The target is a bacterial methylated-DNA--protein-cysteine methyltransferase.

Target sequence: MSAIYDSPIGPLTLASDGKALIQVEFEGGRYPLSQYELGNDKIIDQARRELDLYFAGKLRDFKVKVAPQGTEFQRKAWAALQTIPYGETRSYAQQAKAIGSPKATRAIGAANGRNPIPVIIPCHRVIGANGSLTGFGGGMERKQILLELEQGGNLLARAS

Starting minibinder sequence: MRKYEINVIAAETLSGRWRAMSAVLSDERRRIPRRLVDPRYVVGLSDHVAFYMVVGDTREDAARKAFAVADRTVARLRAAAQ

This is the structural model for those sequences.
């Protein structure tokens, strides 16, 4: 199943195999989703609810099950991303070290850029040692928005 | 009374202007009908959240505009609940 979620950072196509979320794609993304039947399932419904709360600043940890497809190295890289807490960042070198491949910094960057489930698998939380935001598959502007959201956002609208 | 909440973030665009996003959240007992959101700024709407995006010349300007749209939406939601 696949469906469009109208996120504040642009449309996201969500794809599920019925048991887990398998893909999230930005508008104009790298991975075509035409092979999936249009519609929601329980996984997509959960993902929508959690994304609503995440973008509203009310969710720190996604509970929706994810099953990203890729090589063993890619899956290790993406699993390491999932250990980075909300509001924190790591360097590419730190991620490479975490998977036992401390010299694989360029390969880690490539794996992160091919993350099939961005936002939910938090590749935006890995930044260059100098603070560079390059390497995010959704573009630097989207990466900046996600990072600012997670840093607590602007406090101008706390009252209600 | 926490029937509705507002949250705002802002980020600088590549052109040096500012973009702010605001969210109006309702509790589980209250839906946000599309007719009460501002169609000029809405970028996402579900049963319990409306997202707005606005542009401004400074971070403060963008954030205040995004908050103002959300605040007016909350006022409309409260009035409709009367």
């Amino acid at each position: 199943m696949s469906a469009i979620y109208d996120s504040p950072i642009g449309p996201l196509t969500l794809a599920s195999d019925g048991k887990a979320l398998i893909q999230v794609e930005f508008e104009g993304g790298r991975y075509p989703l035409s092979q999936y039947e249009l519609g929601n399932d329980k996984i997509i419904d959960q993902a929508r609810r959690e994304l609503d709360l995440y973008f509203a600043g009310k969710l720190r940890d996604f509970k929706v099950k994810v099953a990203p497809q890729g090589t063993e190295f890619q899956r290790k890289a993406w699993a390491a991303l999932q250990t980075i807490p909300y509001g924190e960042t790591r360097s590419y070198a730190q991620q490479a070290k975490a998977i036992g491949s401390p010299k694989a910094t360029r390969a880690i960057g490539a794996a992160n850029g091919r993350n099939p489930i961005p936002v939910i698998i938090p590749c935006h939380r890995v930044i260059g040692a100098n603070g560079s935001l390059t390497g995010f598959g959704g573009g630097m502007e989207r990466k900046q928005i996600l990072l600012e959201l997670e840093q607590g956002g602007n406090l101008l609208a706390r009252a209600s | 009374m926490r029937k509705y909440e507002i949250n705002v973030i802002a980020a600088e665009t590549l052109s040096g202007r500012w973009r702010a996003m605001s969210a109006v959240l309702s509790d589980e007992r209250r839906r946000i009908p599309r007719r009460l959101v501002d169609p000029r700024y809405v970028v996402g709407l579900s049963d319990h959240v409306a997202f707005y995006m606005v542009v401004g010349d400074t971070r403060e300007d963008a954030a205040r505009k995004a908050f103002a749209v959300a605040d007016r939406t909350v006022a409309r939601l409260r009035a409709a609940a009367q």

Every structure and binding outcome here is a prediction from modeled complexes, not a measurement.

## Design 1: A63L

Problem: What does A63L, a larger side chain in the binder's helix, do to binding?

Solution: Predicted binding is essentially unchanged. Alanine rests against target L156, whereas leucine meets L155, apparently an even trade of hydrophobic partners. The starting sequence remains the working design.

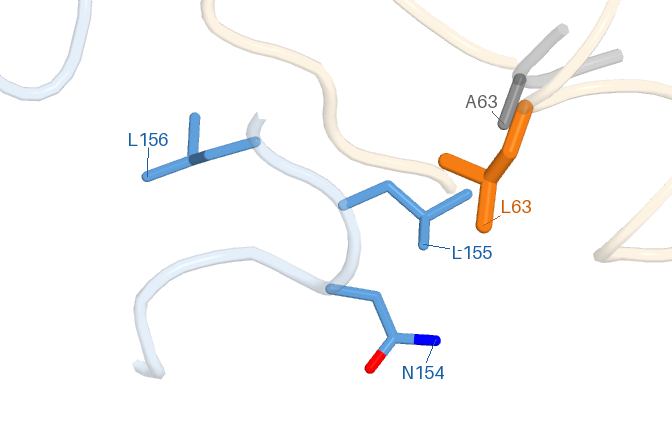
A63L near target N154, L155 and L156, with the old side chain gray, the new one orange and target residues blue. In every panel, a dashed line is a polar contact in that particular model; a bond that most other predictions lack is treated as absent in the text.

## Design 2: E60Q

Problem: E60Q removes a negative charge from the same helix. Does it matter?

Solution: It is expected to neither help nor hurt. Neither side chain touches the target steadily, and the replacement is dropped.

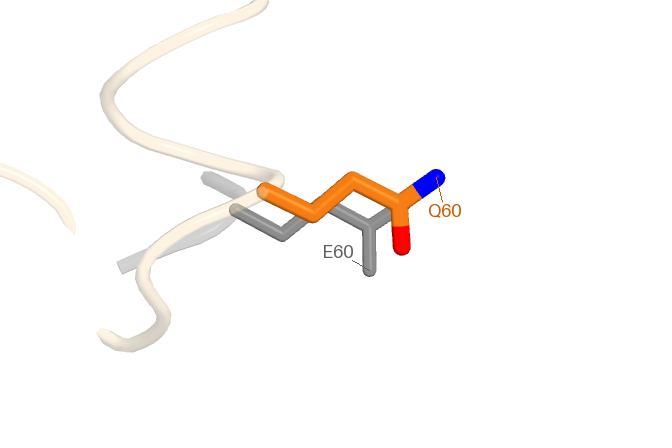
E60Q, with no target residue close enough to draw.

## Design 3: T13S

Problem: What follows when T13S trims a methyl group from the binder's first strand?

Solution: The design is predicted to bind about as well. Threonine has no lasting contact, while serine grazes target E141 and binder L14 gains contact with target M140. These additions seem to count for little, and T13 stays.

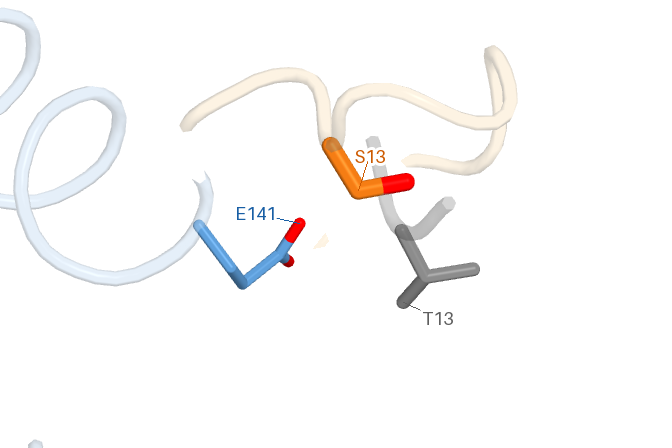
T13S beside target E141.

## Design 4: F51L

Problem: How does F51L, exchanging an aromatic ring for a branched chain in the fourth strand, fare?

Solution: It is predicted to weaken binding. Phenylalanine lies across target P8, D52, F55 and A56, and leucine may be too small to cover that patch. The variant cannot be placed reliably on the target, so this explanation is tentative. F51 stays.

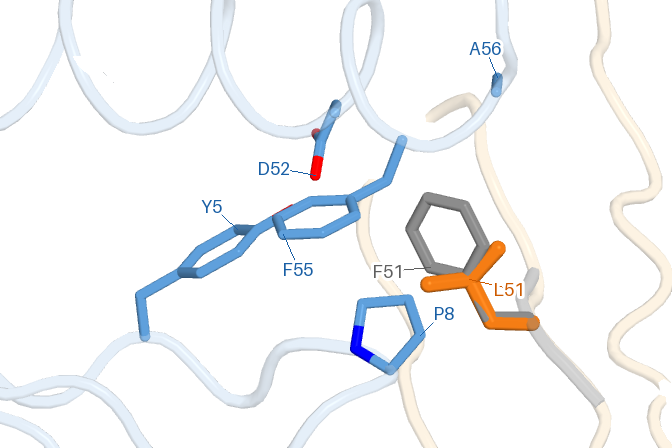
F51L laid onto the earlier pose, with target Y5, P8, D52, F55 and A56.

## Design 5: R19V

Problem: R19V puts a short hydrophobic residue in the second strand. What happens?

Solution: Predicted binding is weaker. Arginine lies against target E141 and I145 and forms a salt bridge with E141. Valine has neither its reach nor its charge, a plausible cause, although the variant's binding position is uncertain. R19 is retained.

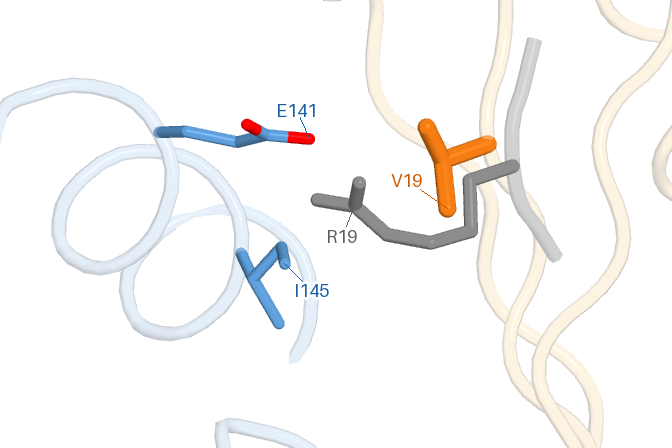
R19V with target E141 and I145.

## Design 6: E12Q

Problem: What is the effect of E12Q, which turns an acid into an amide in the first strand?

Solution: It is predicted to boost binding greatly. The residue itself only brushes the target, at Q144 before and E148 after, but the binder shifts. Binder I9 leaves target L149 and gains G57 and G152, binder L14 settles against target Q144, and binder R19 loses its salt bridge to target E141.

The contacts alone do not explain so large a gain, though removing a negative charge near target E148 may relieve repulsion. This becomes the working design.

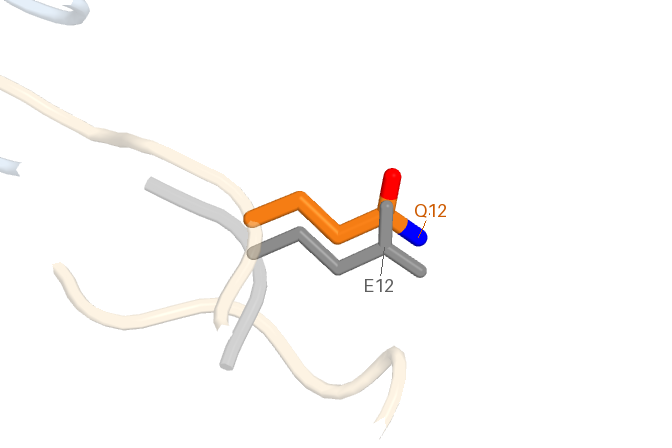
E12Q, with the old binder laid onto the new pose and no target residue close enough to draw.

## Design 7: E5A

Problem: How does the working design respond to E5A, also in the first strand?

Solution: It is predicted to bind far worse. Glutamate forms a salt bridge with target K58, whereas alanine merely skims target R158 and A159. The binder moves: its R2 meets target A159, and its K3 and Y4 make backbone hydrogen bonds with target S160, but I9 and L14 lose their recently gained contacts. The charge pair probably helps hold the binder in position. E5 stays.

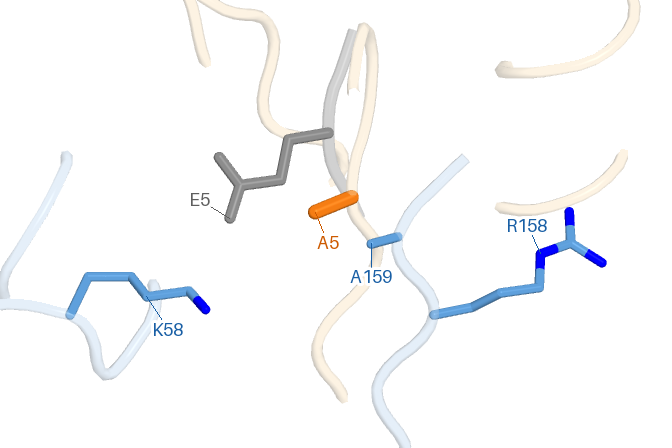
E5A with target K58, R158 and A159.

## Design 8: E5D and M21L

Problem: What comes of shortening the acid with E5D while making M21L in the second strand?

Solution: The pair is predicted to diminish binding sharply. Aspartate keeps the salt bridge to target K58 and also touches R158. Leucine keeps methionine's contact with target P8 but loses F55.

The binder shifts, restoring the earlier contacts of I9 with target L149 and R19 with target E141. Binder Q12 gains a hydrogen bond to target Q144, while I9 and L14 again lose the contacts gained with E12Q. Keeping the charge pair is apparently not enough, but neither replacement can be singled out. Both are dropped.

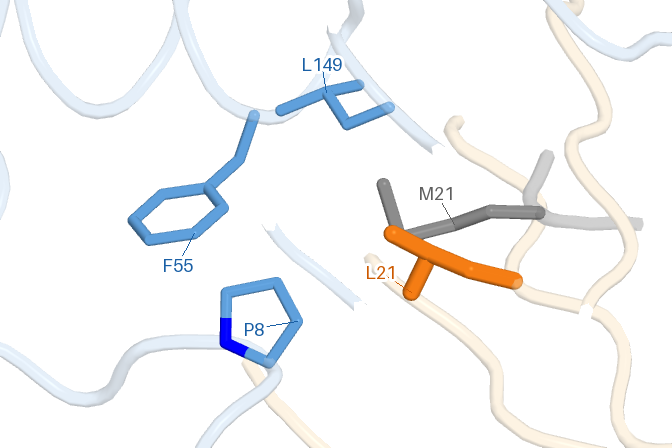
M21L with target P8, F55 and L149.

## Design 9: I9T

Problem: I9T makes a first-strand residue smaller and more polar. How does binding respond?

Solution: The replacement is expected to help. Isoleucine contacts target G57 and G152, while threonine rests on G153. Binder N7 also gains contact with target K58, and binder R59 with target L155. Glycines leave their backbone exposed, which may suit a compact polar neighbor that still favors a strand. I9T joins the working design.

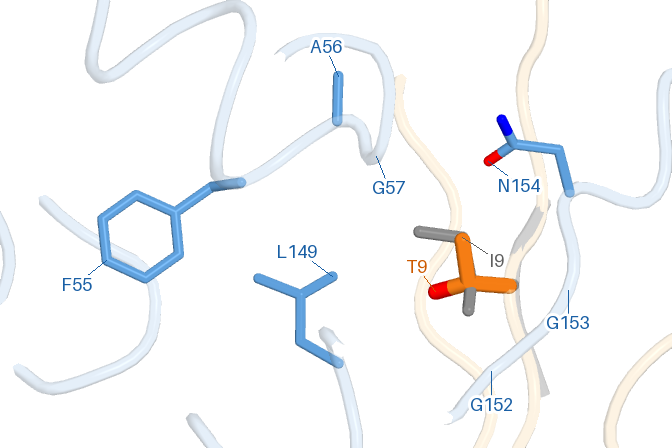
I9T among target F55, A56, G57, L149 and G152 through N154.

## Design 10: R2Q

Problem: Does R2Q, removing a charge near the binder's N-terminus, change anything?

Solution: Predicted binding holds about level. Arginine only grazes target S160 and glutamine has no persistent partner, so little seems to be at stake. R2 stays.

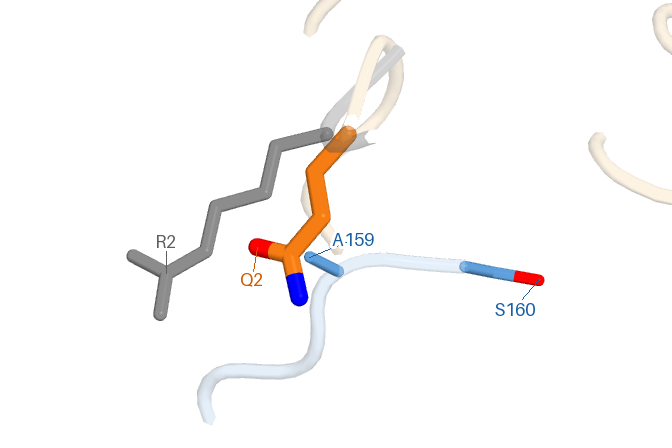
R2Q near target A159 and S160.

## Design 11: V42L and S46T

Problem: What do the loop replacements V42L and S46T do together?

Solution: They are predicted to strengthen binding. Position 42 makes no steady target contact with either side chain. Threonine at 46 preserves serine's hydrogen bond to target D52 and adds packing against target Y5 and D52, although binder L45 loses a backbone-to-backbone hydrogen bond with target D6. The added methyl group is a plausible source of the gain, but neither replacement is tested alone. Both enter the working design.

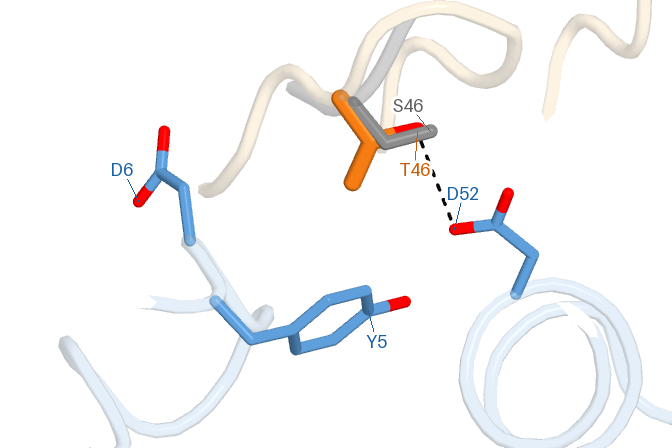
S46T with target Y5, D6 and D52.

## Design 12: L14H

Problem: How does L14H, placing a polar ring in a binder loop, compare?

Solution: The design is predicted to bind much as before. Leucine sits against target Q144 and histidine only brushes it, suggesting that close packing here is dispensable. L14 stays.

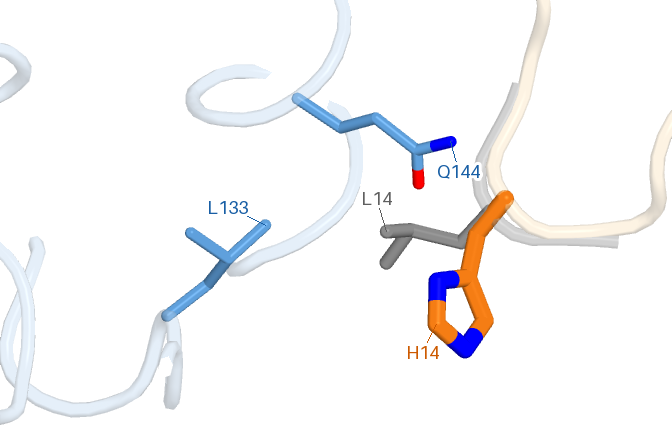
L14H near target L133 and Q144.

## Design 13: I6E and M21V

Problem: What results from combining I6E in the first strand with M21V in the second?

Solution: Predicted binding is much weaker. I6 makes a backbone hydrogen bond with target R158, which gives way to glancing contacts between glutamate and target L156, R158 and S160. Valine at 21 touches target L149 in place of methionine's P8, and binder T9 gains contact with target G153.

Glutamate favors strands less than isoleucine and may loosen the pairing with the target, or losing methionine's reach may matter. The two effects cannot be separated, and both replacements are dropped.

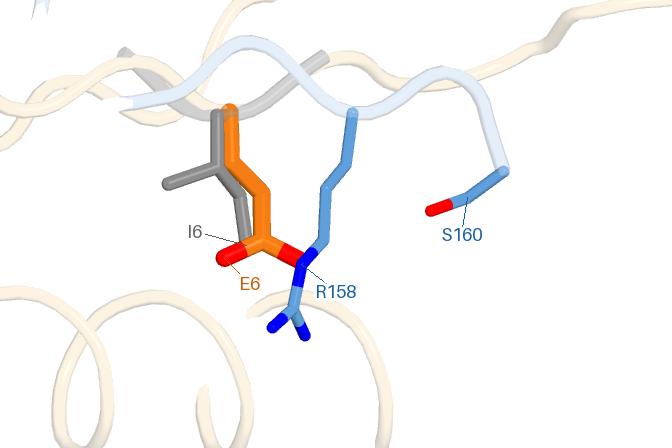
I6E with target R158 and S160.

## Design 14: A23L

Problem: A23L adds hydrophobic bulk to the second strand. What is the result?

Solution: It is expected to hurt considerably. Both side chains touch target A56, but with leucine, binder N7 loses target K58, binder L25 loses target A56, and binder F51 loses target D52. The larger residue probably props the surfaces apart. A23 stays.

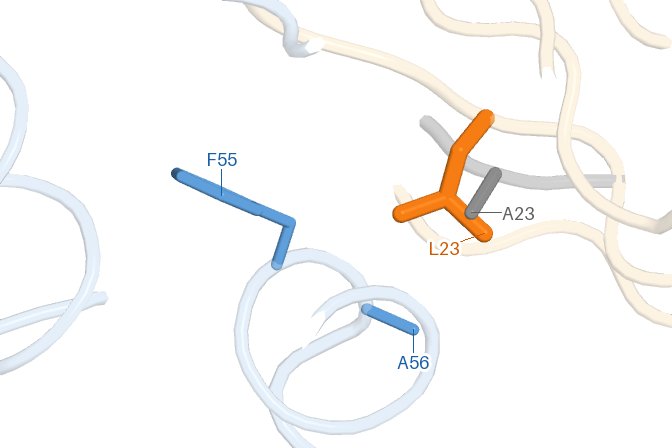
A23L against target F55 and A56.

## Design 15: R34T and R59P

Problem: What happens with R34T in a loop and R59P in the helix?

Solution: This design is predicted to bind worse. R34 lightly touches target D6 and R59 rests on target L155, while neither new residue keeps a steady contact. Proline may also disturb the helix, though the loss cannot be assigned to one replacement. Both are dropped.

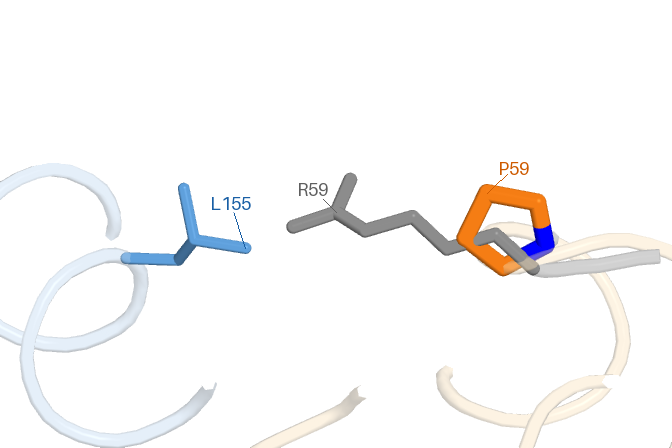
R59P near target L155.

## What the target wants

The best overall is design 11, which carries I9T, E12Q, V42L and S46T and is predicted to bind far better than the start.

Final sequence: MRKYEINVTAAQTLSGRWRAMSAVLSDERRRIPRRLVDPRYLVGLTDHVAFYMVVGDTREDAARKAFAVADRTVARLRAAAQ

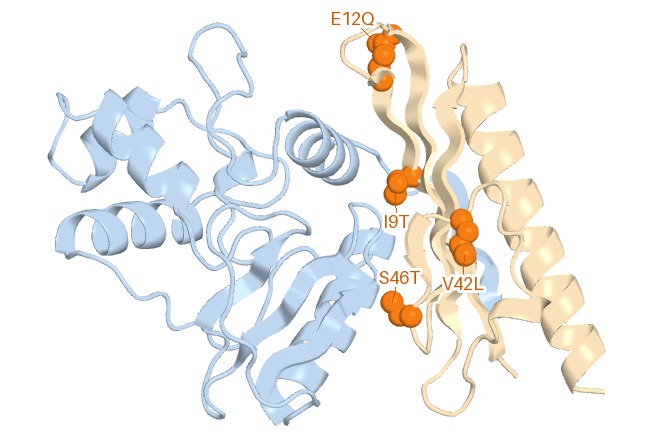
The whole final complex, with the target pale blue, the binder pale orange and side chains that differ from the start as orange spheres.

The predictions favor a first strand that pairs with the target's C-terminal strand, through backbone hydrogen bonds from binder K3, Y4, I6 and V8. Alongside it, binder F67 packs against target L156 and R158, and binder D71 forms a salt bridge with R158.

They also favor an aromatic F51 over target P8, D52, F55 and A56, a small A23 against target A56, and glutamate at 5 opposite target K58. The long, positive R19 reaches target I145 and, in the final complex, pairs with E148. Compact, polar T9 and neutral Q12 are preferred. T46 combines a hydrogen bond with packing at target D52, though its support comes jointly with L42.

The predictions argue against bulk at binder position 23, a negative charge at 12, alanine at 5, valine at 19 and leucine at 51. Replacing I6, M21 or R59 also calls for caution, although each is changed only as part of a pair.